# Substitutions in a nanobody against a Myxococcales carrier domain-containing protein

The target is a carrier domain-containing protein from a Myxococcales bacterium.

Target sequence: MNELDKVALEALAARVAREPSALVPEQRLEEDLRLGSKGLFLLALEVGDALGRVMTFDALATIRTVGDFMALVRSAPTDDEAFQGEPVPSLVPSFVAASSG

Starting nanobody, numbered sequentially along the chain: DVQLVESGGGLVQAGGSLRVSCAASGRTLGILAMGWFRQAPGKEREFVAAINWRRGSTYYADSVKGRFTISRDSAKNTVYLQMNSLKPEDTAVYYCAALSRLLYRGVFGPDGYNYWGQGTQVTVSS

Modelled complex:
């Protein structure tokens, strides 16, 4: 088990008061482990901060099981990837760098 | 749940320097970026600088690159913007902002930032 998996699994286990070895992928976070949405968001913030991964509210809304959480942690963008590329467009007035020459 | 308080604004002559600070308090877990934006009267809020909270890498608007430096004191949850070679067009209210991992939509526009300070006025006289 790699370091990323270990950190995520241990954090989940601690939050639901179980041994890491007692968690299996098909367990449902809310129904089986009593981890509601608020707890899940706090878990994801802790794990994301520890691992430098960006797990958004929208992504977290799609997961239901231990296996889903572990897969999201593995696939989530890194902090560095979140800073890649051009400035993200919004209603912000011009980011002059893109237009200066 | 994070509160941001800017300080250090003021009046300075063109060519001068000024440092503004942003103290973060409350729950800072999950902050992806801290940044500075500015807004002159009658204009929209624009990106100035950002720092990757975990890695410390920095990013600047072209209009300030080479003149402004964003930095942080990791022990104190404080971000600084050192502004050198100031110009009258730098006159604005400077806002500190923080971006949560949960609500990430981008680092360089204000829509991605979830927490904002009250702003500090910087006035650069000719």
């Amino acid at each position: 088990m790699n370091e990323l998996d270990k950190v995520a699994l241990e954090a989940l286990a601690a939050r639901v008061a179980r041994e890491p070895s007692a968690l299996v992928p098909e367990q449902r976070l809310e129904e089986d482990l009593r981890l509601g949405s608020k707890g899940l968001f706090l878990l994801a913030l802790e794990v994301g901060d520890a691992l430098g991964r960006v797990m958004t509210f929208d992504a977290l809304a799609t997961i239901r099981t231990v296996g889903d959480f572990m897969a999201l942690v593995r696939s989530a963008p890194t902090d560095d990837e979140a800073f890649q590329g051009e400035p993200v467009p919004s209603l912000v007035p011009s980011f002059v760098a893109a237009s200066s020459g | 749940d994070v509160q941001l308080v800017e300080s250090g604004g003021g009046l300075v002559q063109a060519g001068g320097s000024l440092r503004v600070s942003c103290a973060a308090s409350g729950r800072t877990l999950g902050i992806l970026a801290m940044g500075w934006f500015r807004q002159a009267p009658g204009k929209e809020r624009e990106f100035v600088a950002a720092i990757n909270w975990r890695r410390g890498s920095t990013y600047y608007a072209d209009s300030v690159k080479g003149r402004f430096t964003i930095s942080r004191d990791s022990a104190k949850n404080t971000v600084y913007l050192q502004m050198n070679s100031l110009k009258p067009e730098d006159t604005a209210v400077y806002y500190c902002a923080a971006l949560s991992r949960l609500l990430y939509r981008g680092v360089f526009g204000p829509d991605g930032y979830n927490y904002w300070g009250q702003g500090t006025q910087v006035t650069v006289s000719s």

Every structure and outcome here reflects a computed view of the interface, not a laboratory measurement.

## Round 1: Y104K and R105I

Y104K and R105I, both in CDR3, are predicted to diminish binding greatly. The binder's Tyr104 originally lies against target Val54 and Ala82 and hydrogen-bonds to the Ala82 backbone, while Arg105 only grazes the target. Losing the aromatic ring may matter, but the variant cannot be placed reliably, and neither substitution is tested alone. The starting design stays.

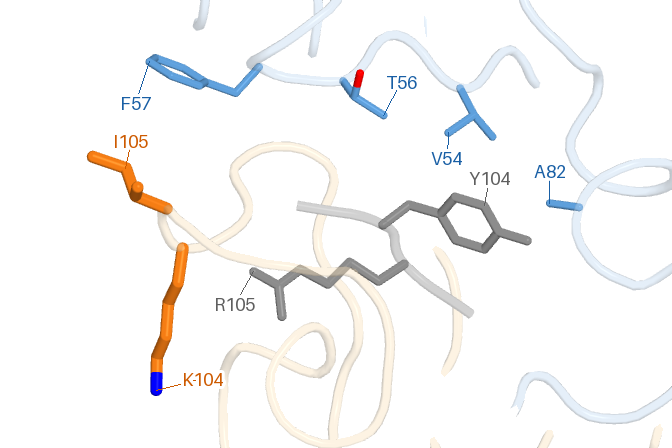
Y104K and R105I overlaid on the earlier pose, with old side chains gray, new ones orange, and target Val54, Thr56, Phe57 and Ala82 blue. Here and below, any dashes link polar atoms that lie close in one sampled model; only those that persist from model to model count as bonds in the text.

## Round 2: Y59R and L103S

Combining Y59R in CDR2 with L103S in CDR3 is expected to enhance affinity substantially. Tyr59 simply rests on target Phe83, whereas arginine, a long hydrogen-bond donor, lies along Phe83 and Gln84 and bonds to both backbones. Ser103 meets target Phe57, where Leu103 had no lasting partner.

The binder also shifts, its Gly30 gaining a backbone hydrogen bond to target Asp49 and its Arg54 a salt bridge to Asp79. Either substitution could be responsible, and both are carried forward.

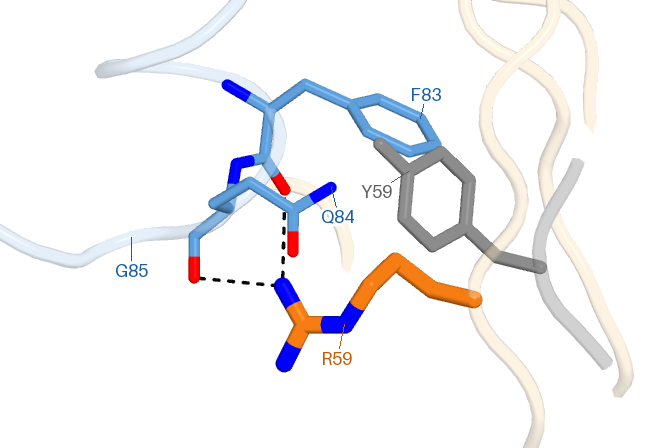
Y59R beside target Phe83, Gln84 and Gly85.

## Round 3: L32E

With L32E in CDR1, the nanobody is predicted to bind far more weakly than the best design so far. Leu32 contacts target Val54 and Asp79. Glutamate gives up the valine and brings a negative charge close to the aspartate. Repulsion probably explains the shifted pose, in which binder Gly30 and Asn52 lose hydrogen bonds. Leucine is retained.

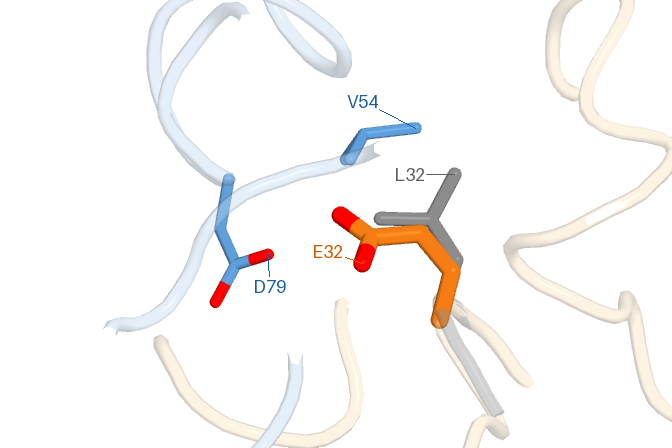
L32E near target Val54 and Asp79, with the old binder overlaid on the new pose.

## Round 4: G30K

A large reduction in affinity is expected from G30K in CDR1. Gly30 hydrogen-bonds through its backbone to target Asp49, a close approach that may leave little room for a side chain, even one of complementary charge. With no dependable model of the variant complex, this remains an inference. Glycine stays.

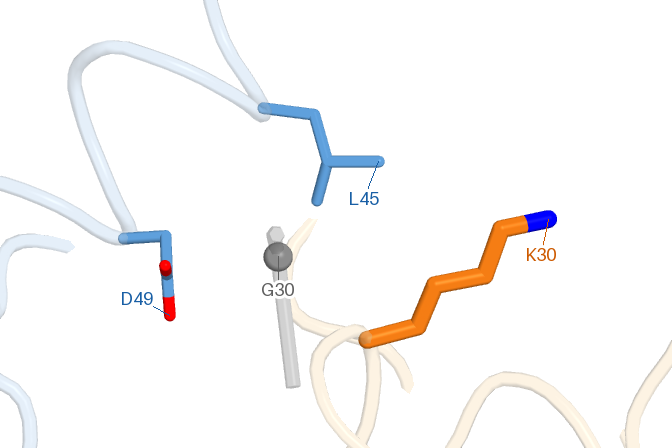
G30K beside target Leu45 and Asp49.

## Round 5: G30M and L102M

G30M in CDR1 and L102M in CDR3 are together predicted to diminish binding sharply. Met30 touches target Leu45 but lacks glycine's bond to Asp49, and binder Arg101 loses its salt bridge to that aspartate. Met102 keeps the backbone hydrogen bond with target Phe57, yet trades leucine's packing against Leu45 and Phe57 for Phe41. The new nonpolar contacts apparently cannot repay these losses, and neither substitution is kept.

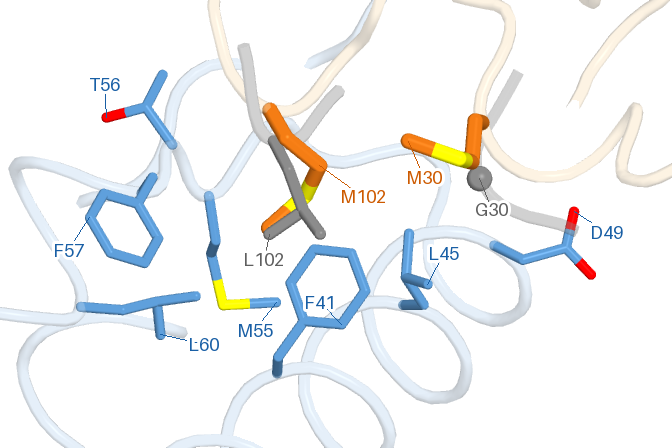
G30M and L102M among target residues including Phe41, Leu45, Asp49 and Phe57.

## Round 6: M34V and A50V

The variant with M34V in CDR1 and A50V in CDR2 is predicted to bind more tightly. Position 34 has no persistent target contact before or after. Position 50 meets target Phe83 in both designs, and the larger valine may fit the ring more snugly. However, binder Asn52 and Arg59 each lose a hydrogen bond, so the contacts do not fully explain the gain. Both valines join the best design so far.

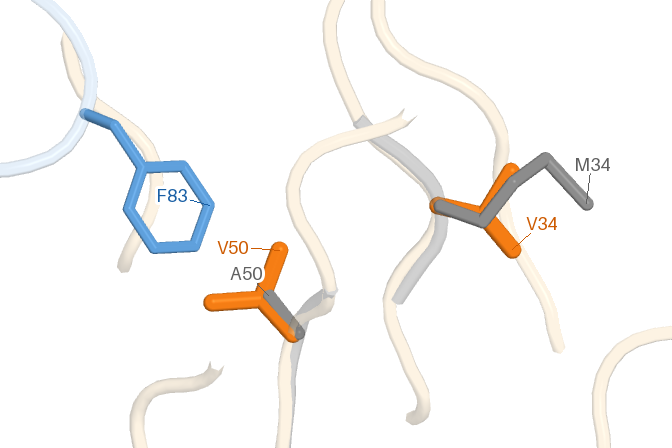
A50V and M34V with target Phe83, the old binder overlaid on the new pose.

## Round 7: L102M and R105K

The CDR3 pair L102M and R105K is expected to reduce affinity. Leu102 now contacts target Phe41, Leu45 and Phe57; methionine keeps these and adds Ala44. Lys105 loses arginine's faint contact with target Glu86. Elsewhere, binder Leu32 leaves target Val54, and binder Arg101 releases the Arg53 backbone, which may outweigh the added packing. The pair is dropped.

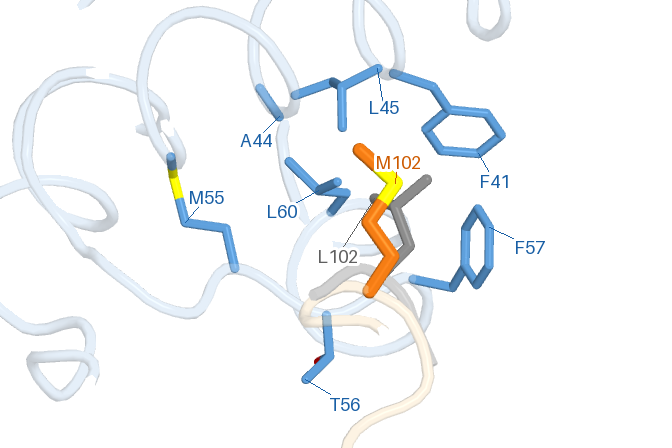
L102M among target residues including Phe41, Ala44, Leu45 and Phe57.

## Round 8: R59P and F108L

Much weaker binding is predicted for R59P in CDR2 with F108L in CDR3. Proline still touches target Phe83 but cannot donate arginine's hydrogen bonds to Phe83 and Gln84. The smaller Leu108 loses phenylalanine's contact with target Glu86, and the pose moves. Both changes plausibly loosen the hold on this stretch of the target, and neither is retained.

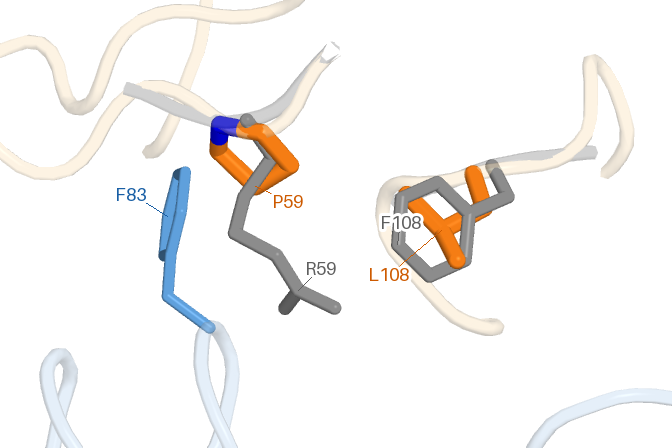
R59P and F108L with target Phe83, the old binder overlaid on the new pose.

## Round 9: R101W and L102F

Introducing R101W and L102F into CDR3 is expected to reduce affinity greatly. Arg101 forms salt bridges with target Asp49 and Asp79 and hydrogen bonds with the Gly48 and Arg53 backbones. Tryptophan offers only packing, against Leu45, Gly48 and Val54, while Phe102 adds a contact with target Leu60. The lost polar network is a likely cost, although R101W is not tested alone. Both substitutions are discarded.

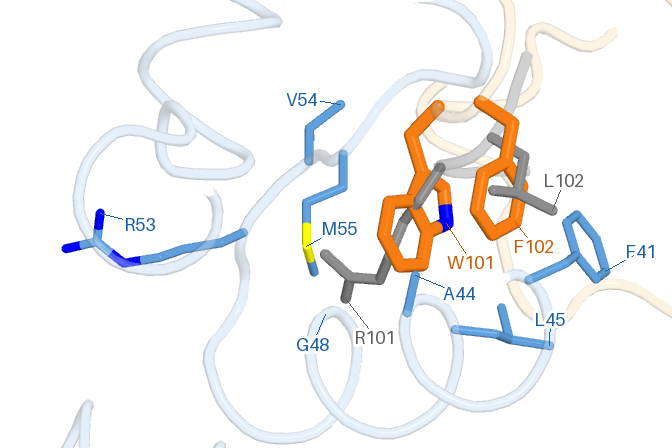
R101W and L102F among target residues including Leu45, Gly48, Arg53 and Val54.

## Round 10: L102F and F108P

L102F with F108P, also in CDR3, is predicted to diminish binding severely. Leu102 ordinarily sits against target Phe41, Leu45 and Phe57, and binder Phe108 against Glu86. Proline could distort the binder's loop, but the variant's placement is too uncertain for contacts to explain the result. The best design so far stands.

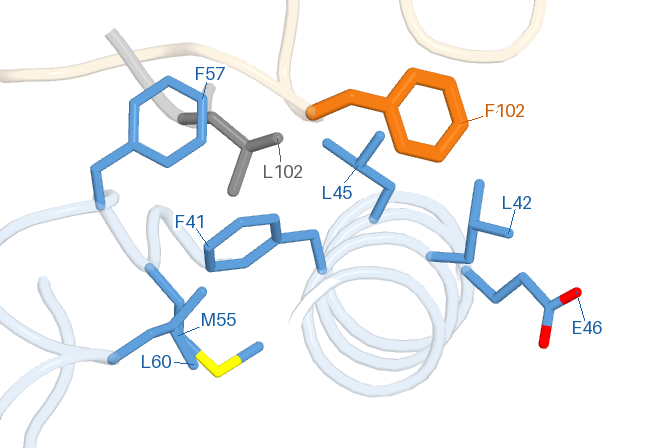
L102F overlaid on the earlier pose, near target Phe41, Leu45, Phe57 and Leu60.

## Round 11: T28N and G30E

With T28N and G30E in CDR1, the nanobody is predicted to bind much more weakly. Asn28 loses threonine's marginal contact with target Asp49. Glu30 behaves like the earlier methionine: it meets target Leu45, while Asp49 loses both the backbone bond and the salt bridge from binder Arg101. This recurrence suggests a problem of space more than charge. Neither change is kept.

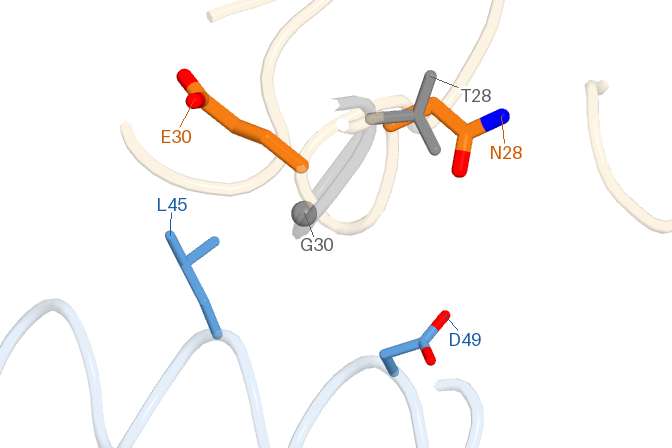
G30E and T28N beside target Leu45 and Asp49.

## Round 12: I31V and L102Y

I31V in CDR1 and L102Y in CDR3 are expected to reduce affinity sharply. Ile31 only brushes target Asp49, and valine has no stable partner. Tyr102 keeps the backbone bond to target Phe57 but no longer packs against it. Binder Gly30 and Arg101 each lose a hydrogen bond, perhaps because the bulkier, more polar ring unsettles the fit. The pair is set aside.

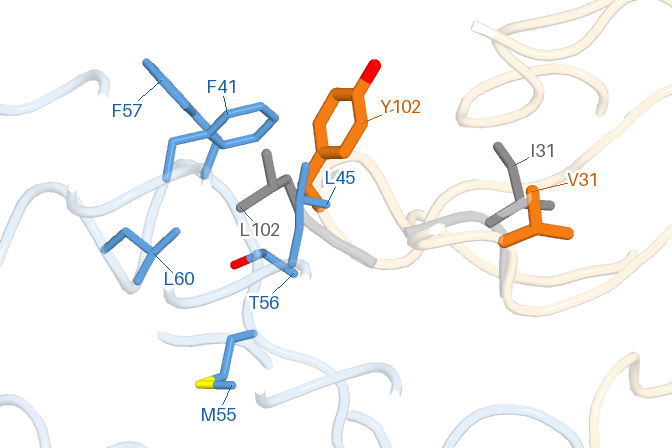
L102Y and I31V with target residues including Phe41, Leu45 and Phe57.

## Round 13: L29K and I51L

Weaker binding is predicted when L29K in CDR1 accompanies I51L in CDR2. Leu29 lies against Leu45 and Glu46 on a target helix, whereas lysine merely skims Asp49 and forms no salt bridge. Position 51 stays at the fringe of target Phe83, so the lost helix packing seems the likelier cause. The best design so far is unchanged.

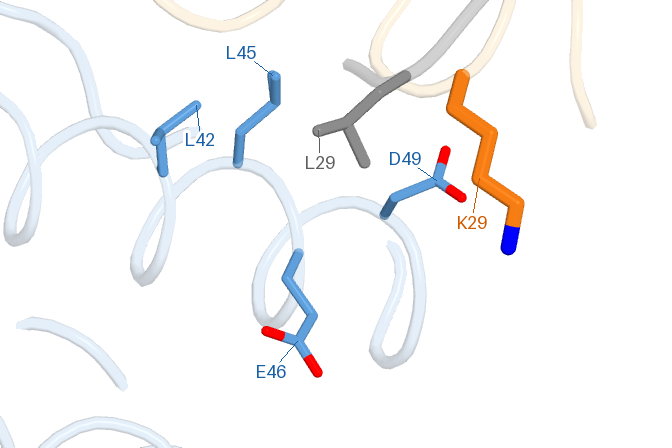
L29K beside target Leu42, Leu45, Glu46 and Asp49.

## Round 14: L102F

On its own, L102F in CDR3 is expected to reduce affinity. The ring gains target Ala44 and Leu60 and loses Phe41, while the backbone bond to Phe57 survives. Its binder neighbor Arg101 loses packing against target Gly48 and the hydrogen bond to Arg53, suggesting that the extra bulk is accommodated at the arginine's expense. Leucine remains.

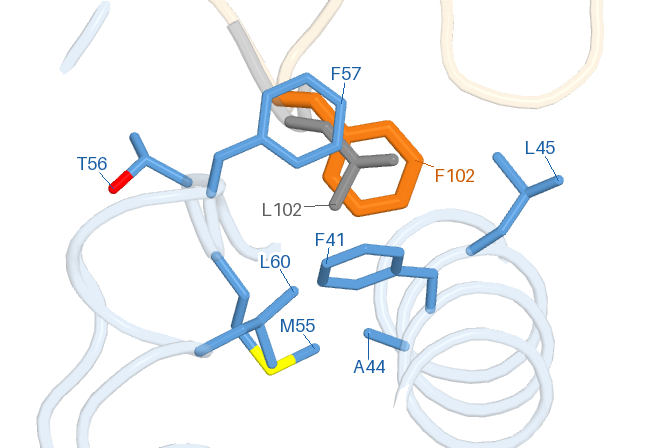
L102F among target residues including Phe41, Ala44, Phe57 and Leu60.

## Round 15: S57M

S57M in CDR2 is predicted to boost binding. The short serine scarcely reaches target Phe83, while methionine stretches along Asp79 and Asp80, probably covering their surface without adding charge. Binder Arg54 loses its salt bridge to target Asp79 but gains a bond to the Ala50 backbone. Binder Asn52 now hydrogen-bonds to Asp79, and framework Phe47 meets target Pro87. The substitution is carried forward.

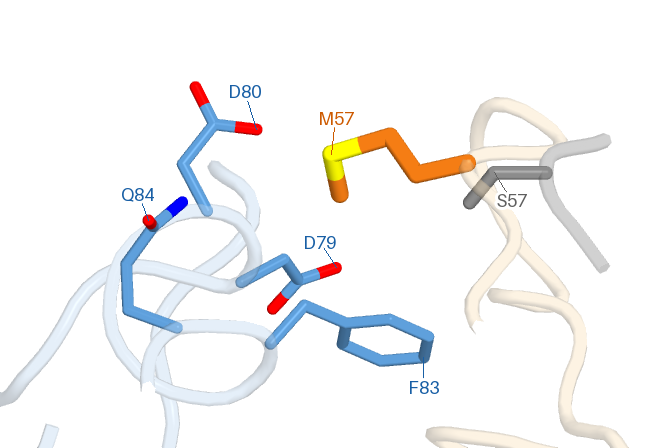
S57M beside target Asp79, Asp80, Phe83 and Gln84.

## Round 16: M57T and R59Y

The CDR2 substitutions M57T and R59Y are predicted to diminish binding greatly. The shorter threonine loses methionine's contacts with target Asp79 and Asp80. Tyrosine rests on target Phe83 without replacing arginine's bonds to the Phe83 and Gly85 backbones. The pose shifts, and binder Gly30 and Asn52 lose hydrogen bonds too. Both substitutions may contribute, and neither is adopted.

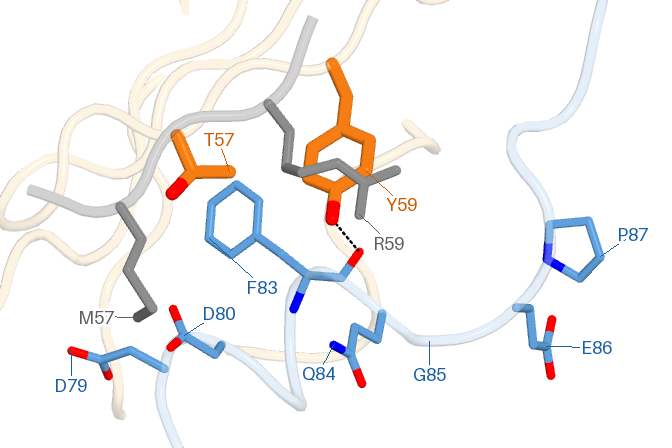
R59Y and M57T with target residues including Asp79, Asp80, Phe83 and Gly85.

## The design with M34V, A50V, S57M, Y59R and L103S

The best design overall carries these substitutions and is predicted to bind far more tightly than the starting nanobody.

Final sequence: DVQLVESGGGLVQAGGSLRVSCAASGRTLGILAVGWFRQAPGKEREFVAVINWRRGMTRYADSVKGRFTISRDSAKNTVYLQMNSLKPEDTAVYYCAALSRLSYRGVFGPDGYNYWGQGTQVTVSS

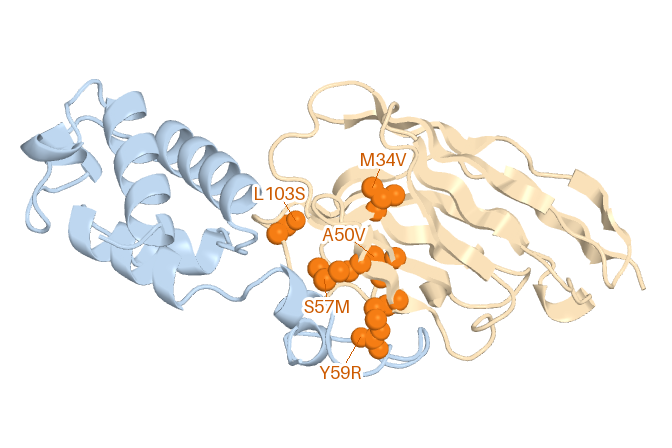
The whole final complex, with the target pale blue, the binder pale orange and side chains that differ from the start as orange spheres.

## What this target wants from a binder

The predictions favor arginine at two binder positions: 101, bridging target Asp49 and Asp79, and 59, bonding to the backbone around Phe83. They also favor glycine at 30, whose backbone reaches target Asp49.

The preferred nonpolar contacts depend on fit. Leucine suits position 102, against target Phe41, Leu45 and Phe57, as well as 29 and 32, against Leu45 and Val54 respectively. Binder Ala33, Val50 and Val107 surround target Phe83, and binder Met57 covers Asp79 and Asp80. The binder's aromatic Tyr104 and Phe108 lie against target Val54 and the Gln84 to Pro87 loop, respectively. Many of these preferences rest on paired substitutions; only those at 30, 32, 57 and 102 are tested alone.

The predictions discourage negative charge at 32, a side chain at 30, aromatic rings or methionine at 102, and giving up either arginine's polar bonds for packing alone.